# Sequence changes in a nanobody designed against a Nonomuraea anti-sigma factor antagonist

The target was an anti-sigma factor antagonist from Nonomuraea.

Target sequence: MSPLILSCRELPGGVLITVAGELDSSNSDKLQTYAERYCRLGADMVLDLHGLTFLDSRGLHVLLRLQAAVRAQGGVLRLADVQELPARVLEITGVRQALVIEPDVRQAIAAMRERRPDDARLPGGR

Starting nanobody, numbered sequentially along the chain: DVQLVESGGGLVQAGGSLRLSCAASGFTYDDSFMYWGRQAPGKGREWVSGILSEIGYIAYASSVKGRFTISRDNAKNTLYLQMNNLKPEDTALYYCAKPALTRSLIHYWGQGTQVTVSS

All structures, and all gains, losses and unchanged outcomes, were computational estimates rather than measurements.

## Trial 1. A59T/R103S

In the starting binder, R103 of CDR3 formed a salt bridge with target E22 and lay against target F54, while A59 of CDR2 made no persistent contact. A59T/R103S scored below the starting design, which remained the current lead. No reliable binding mode emerged. Serine lacks arginine's reach and charge, a possible cost that could not be separated from the effect of A59T.

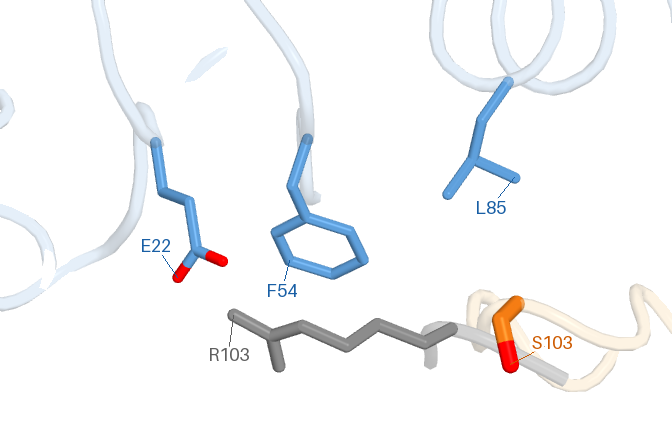
Binder change R103S, with the old side chain in gray, the new one in orange and target E22, F54 and L85 in blue. Here and below, any dashes link polar atoms that lie close in one sampled model; the text counts only contacts that most of the models share.

## Trial 2. F33T/Y57K/R103Y

These changes replaced binder F33, which touched target T93; Y57, which lay on target L64, V95 and A98; and R103, the partner of target E22 and F54. They were predicted to destabilize the complex, and the binder's placement became uncertain. Among other possible causes, lysine may have been a poor match for the nonpolar patch that tyrosine had covered.

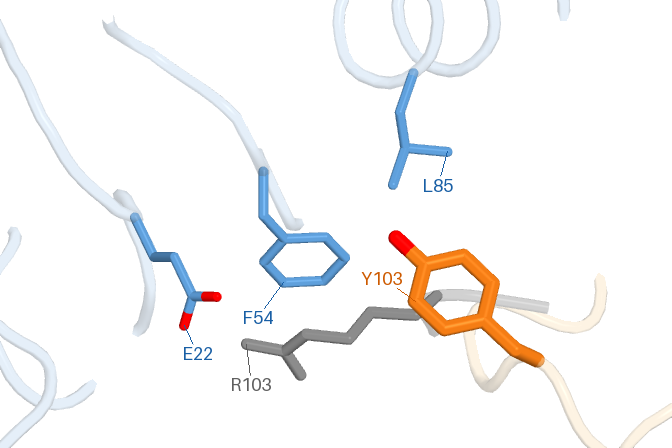
R103Y overlaid on the earlier design's pose, with target E22, F54 and L85.

## Trial 3. L52T/L105Y

Binder L52 only grazed target L64, whereas L105 sat against the helical target residues L85, R88 and V89. L52T/L105Y scored below the current lead, and its contacts could not be assigned with confidence. Tyrosine may have been too bulky for the space along the helix, although the smaller, more polar T52 could also have contributed.

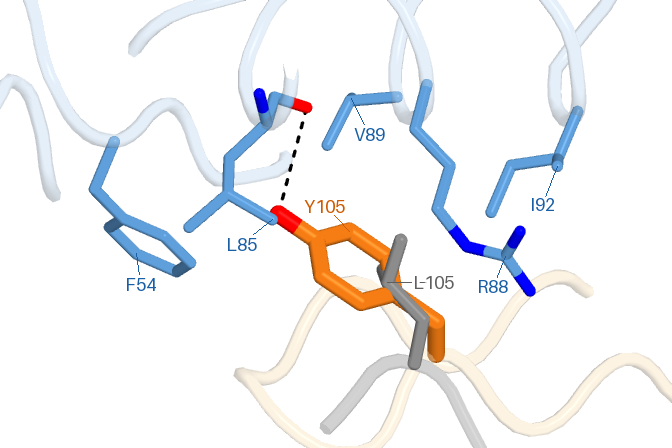
L105Y beside target L85, R88, V89 and I92.

## Trial 4. L101Q/L105G

Two CDR3 leucines were replaced: L101, which contacted target S57, V89 and T93, and L105, which contacted target L85, R88 and V89. The pair was predicted to destabilize the complex and gave no dependable pose. Glutamine is polar and glycine has no side chain, so the loop probably lost hydrophobic coverage around target V89.

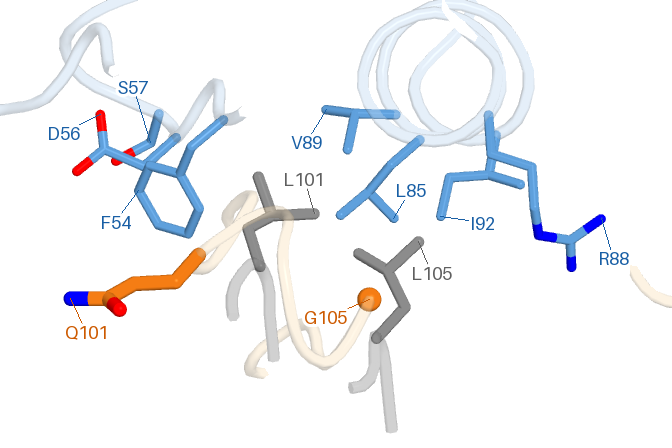
L101Q/L105G with target S57, L85, R88 and V89.

## Trial 5. Y57M/R103W

Y57M/R103W altered the binder ring resting on target L64, V95 and A98, together with the arginine that met target E22 and F54. The variant scored below the current lead. Its binding geometry was unresolved. Flexible methionine may have covered the patch less well than a flat ring, and tryptophan could not supply a salt bridge.

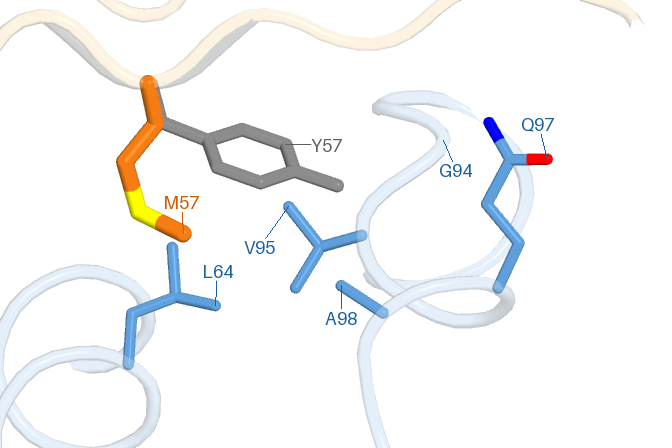
Y57M overlaid on the earlier design's pose, near target L64, V95 and A98.

## Trial 6. L52K/E54R/R103N

Before these changes, binder L52 lightly touched target L64, E54 formed a salt bridge with target R58, and R103 engaged target E22 and F54. The combination was predicted to destabilize the complex, with no well-defined pose. Both ion pairs were presumably lost, and arginine at binder position 54 may have repelled target R58.

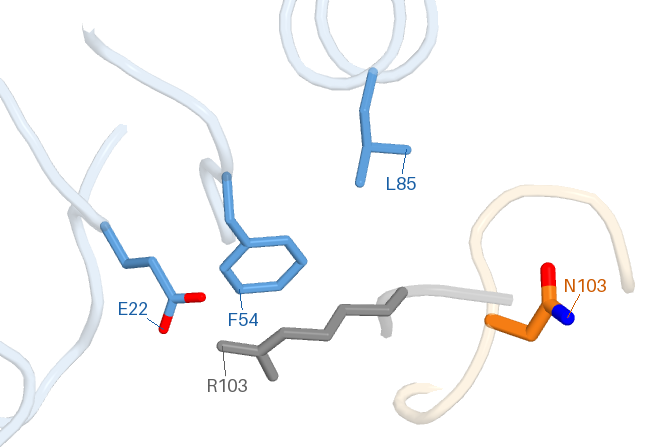
R103N overlaid on the earlier design's pose, beside target E22, F54 and L85.

## Trial 7. L101E/R103Y/L105Q

This trial changed three CDR3 contacts: L101 with target S57, V89 and T93; R103 with target E22 and F54; and L105 with target L85, R88 and V89. The result scored below the starting design, still the current lead. The binder could not be positioned reliably. Burying charged or polar groups in place of leucines would carry a desolvation cost, a plausible part of the decline.

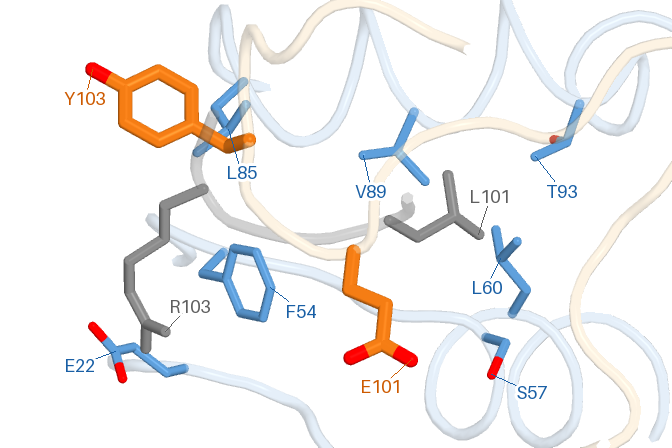
L101E/R103Y overlaid on the earlier design's pose, with target E22, F54, S57, V89 and T93.

## Trial 8. F33V/R103K

Binder F33 rested on target T93, and R103 paired with target E22 while lying against target F54. F33V/R103K was predicted to stabilize the complex and became the current lead. Both new residues kept those contacts. Elsewhere, binder L105 gained contact with target I92, and binder I55 lost contact with target L64. Lysine preserved the positive charge and aliphatic stem, while the smaller valine may have let the loops settle differently; neither change was tested alone.

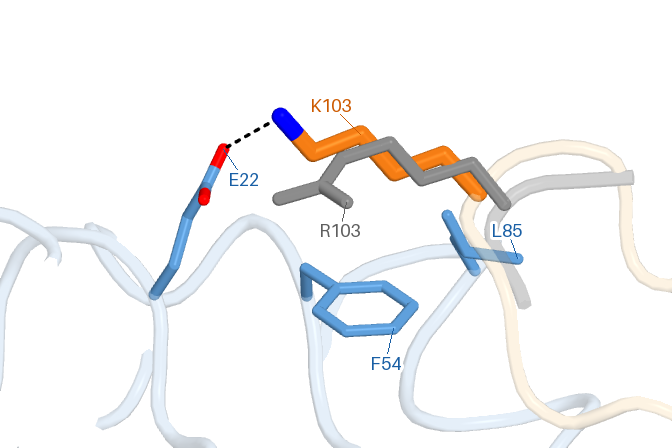
R103K beside target E22, F54 and L85.

## Trial 9. L101F/H107E

In the current lead, L101 contacted target D56, S57, V89 and T93, and H107 lay against target I92. L101F/H107E scored below that design. F101 kept the same partners, but E107 only brushed target I92, and the backbone hydrogen bond from binder Y60 to target Q97 disappeared. Poorer coverage of I92, or a shift to accommodate phenylalanine, may have been responsible.

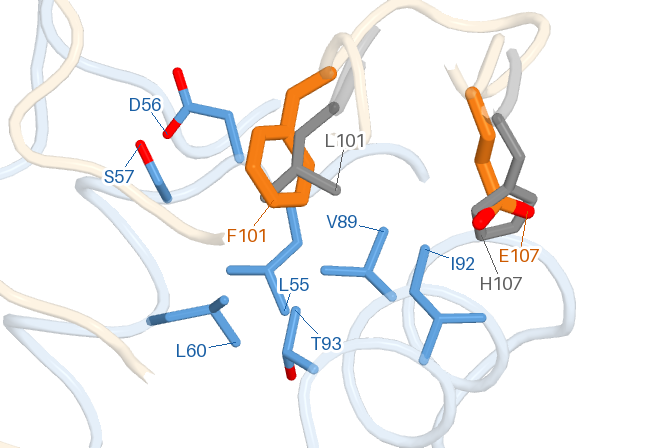
L101F/H107E with target D56, S57, V89, I92 and T93.

## Trial 10. Y57F/K103P/H107E

The binder residues replaced were Y57, on target L64, V95 and A98; K103, on target E22 and F54; and H107, on target I92. Together the changes were predicted to destabilize the complex markedly, leaving no trustworthy pose. Removing a positive charge and adding a negative one within CDR3, while also constraining its backbone, may have been too disruptive in combination.

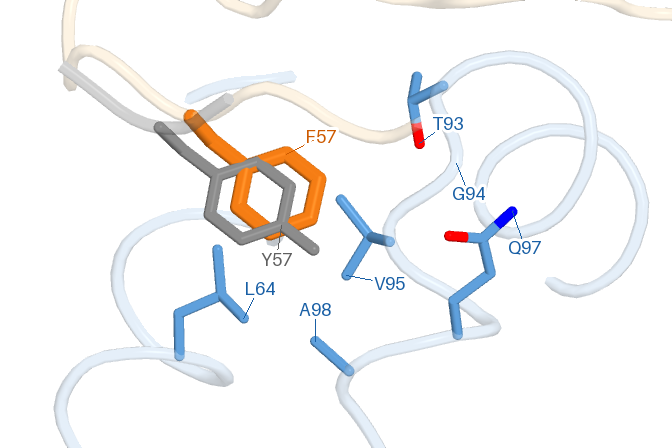
Y57F near target L64, G94, V95 and A98.

## Trial 11. Y57F/A100L

Here Y57F, at the binder's contact with target L64, V95 and A98, was paired with A100L, at a CDR3 position without lasting target contact. The variant scored above the current lead and replaced it. F57 retained the three partners and added target G94, while L100 still made no consistent contact. Phenylalanine may have suited this largely nonpolar patch, although an indirect effect of L100 on the loop was also possible.

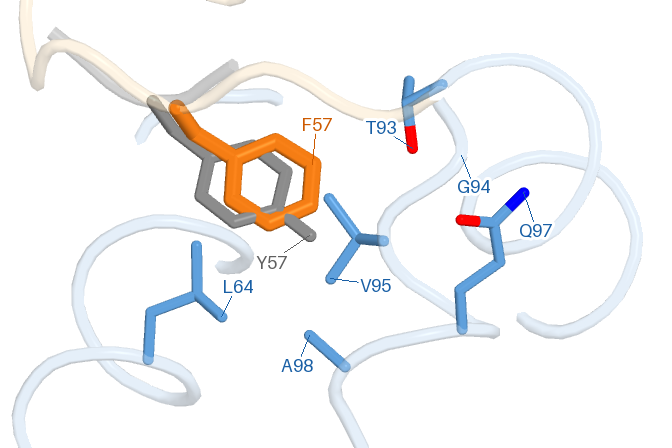
Y57F with target L64, G94, V95 and A98.

## Trial 12. Y35D/A59S/L101Y

Binder Y35 grazed target I92, A59 sat against target G94, and L101 touched target D56, S57, V89 and T93. Y35D/A59S/L101Y scored far below the current lead. No convincing arrangement of the complex was obtained. All three changes increased polarity near the target stretch from V89 to G94, and tyrosine may also have crowded the leucine site.

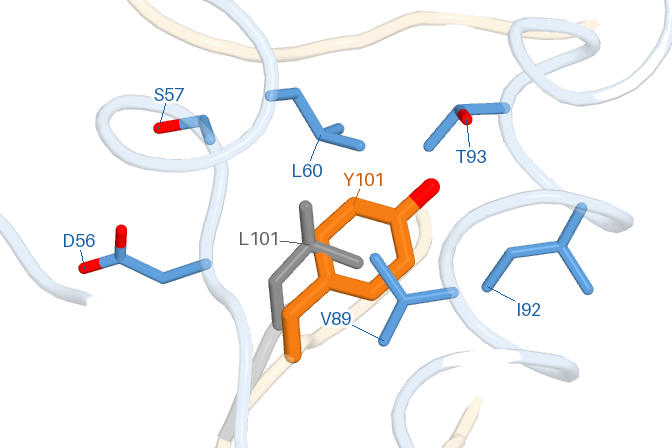
L101Y overlaid on the earlier design's pose, among target D56, S57, V89 and T93.

## Trial 13. V33A/I58T/H107Q

Binder V33 contacted target T93 and H107 contacted target I92, whereas I58 had no regular partner on the target. V33A/I58T/H107Q was predicted to stabilize the complex and was carried forward as the current lead. A33 and Q107 made only marginal contact with the same partners, and T58 remained unengaged. These contacts did not explain the gain.

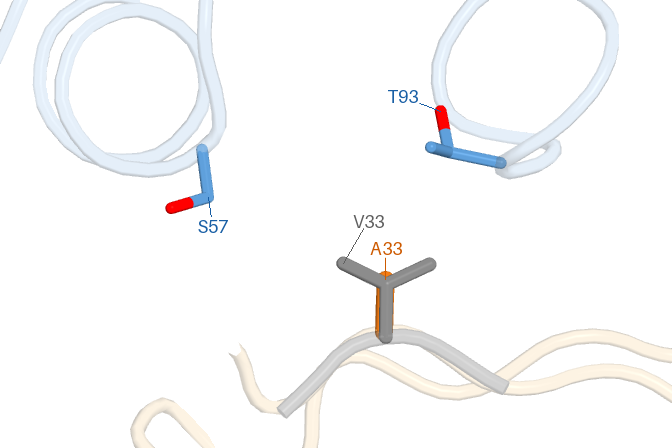
V33A beside target S57 and T93.

## Trial 14. F57Y/L101F/Q107E

In the current lead, F57 covered target L64, G94, V95 and A98; L101 met target D56, S57, V89 and T93; and Q107 skimmed target I92. F57Y/L101F/Q107E scored below it. The variant nevertheless added interactions: Y57 hydrogen-bonded to the backbone of target G94, F101 reached target I92, and E107 formed a salt bridge with target R88. The contacts alone did not account for the decline; desolvation or crowding may have outweighed them.

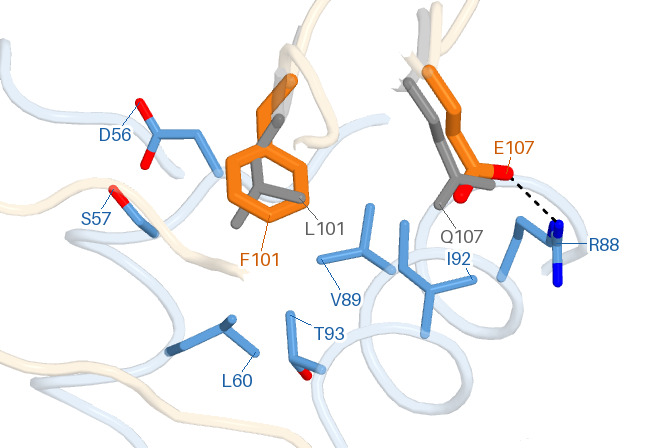
L101F/Q107E with target S57, R88, V89, I92 and T93.

## Trial 15. F57H/T102R

Binder F57 lay across target L64, G94, V95 and A98, and T102 made glancing contact with target F54. F57H/T102R was predicted to destabilize the complex strongly. H57 retained only target L64 and V95, while R102 lightly touched target F54 and L85. The smaller, more polar ring probably covered the patch less effectively, though the arginine may have shared responsibility.

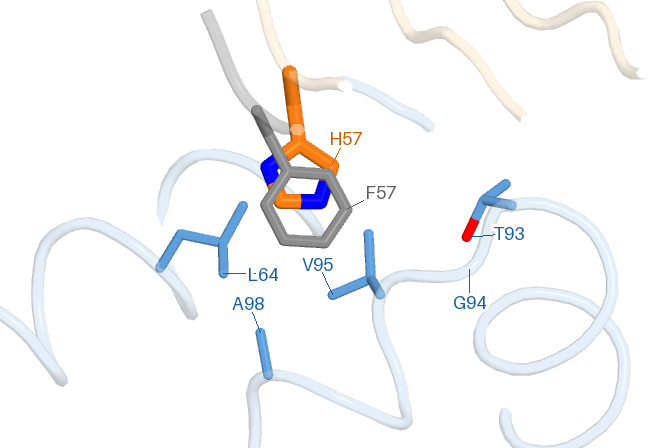
F57H near target L64, G94, V95 and A98.

## Trial 16. G50H/A59Y/K103L

Binder G50 just reached target T93, A59 rested on target G94, and K103 engaged target E22 and F54. G50H/A59Y/K103L scored far below the current lead and could not be confidently placed. Large rings at two small positions may have blocked close approach to target T93 and G94, and leucine could not form the ion pair with E22.

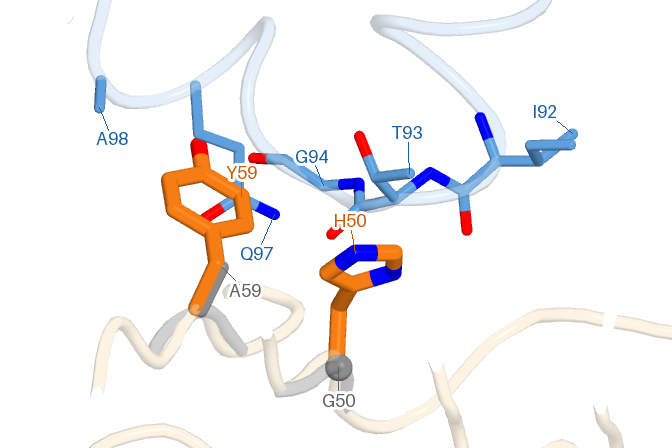
G50H/A59Y overlaid on the earlier design's pose, with target I92, T93, G94 and Q97.

## Trial 17. D30S/P99L/K103P

Binder D30 brushed target R58, P99 lay against target I92, and K103 contacted target E22 and F54. D30S/P99L/K103P scored about level with the current lead, which was retained. L99 kept target I92, and P103 kept target F54 without the salt bridge. Binder D31 gained a hydrogen bond to target S57 but approached the like-charged target D56. Binder E54 lost its salt bridge to target R58, and L101 lost target V89 and T93. The contacts did not explain why these losses were tolerated, but the result suggested that neither salt bridge was indispensable.

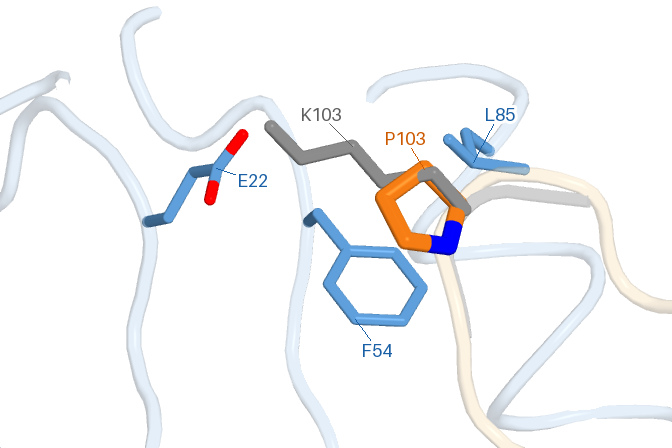
K103P beside target E22, F54 and L85.

## Final design and predicted preferences

The best design came from trial 13. It carried F33A/Y57F/I58T/A100L/R103K/H107Q relative to the starting nanobody, scored far above it and had a confidently predicted interface.

Final sequence: DVQLVESGGGLVQAGGSLRLSCAASGFTYDDSAMYWGRQAPGKGREWVSGILSEIGFTAYASSVKGRFTISRDNAKNTLYLQMNNLKPEDTALYYCAKPLLTKSLIQYWGQGTQVTVSS

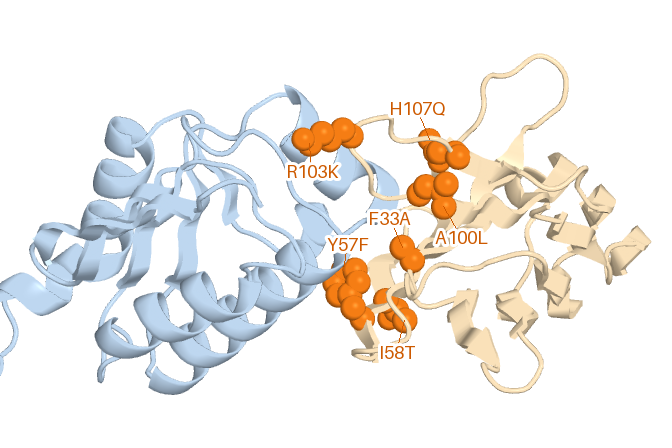
The final complex, with the target in pale blue, the binder in pale orange and side chains that differ from the start as orange spheres.

The predictions favored a largely hydrophobic interface carried by CDR2 and CDR3. The preferred binder had phenylalanine at 57 over target L64, G94, V95 and A98; leucine at 101 against target D56, S57, V89 and T93; and leucine at 105 along target L85, R88 and I92. Binder L52, I55 and P99 extended this surface, while framework W47 and Y60 added hydrogen bonds to target I92 and Q97, respectively.

Around these contacts, the best design paired acidic binder E54 with target R58 and basic binder K103 with target E22, although one variant lost both pairs without a clear penalty. It kept small side chains at binder positions 33, 50 and 59, near target T93 and G94, and a neutral one at 107.

Because every trial combined changes, preferences at single positions remained inferences. The predictions disfavored variants with polar or aromatic replacements for binder L101 and L105, lysine, methionine or histidine at 57, bulky residues at 50 and 59, or glutamate at 107. They favored a close nonpolar fit, and extra hydrogen bonds or salt bridges did not by themselves ensure a better design.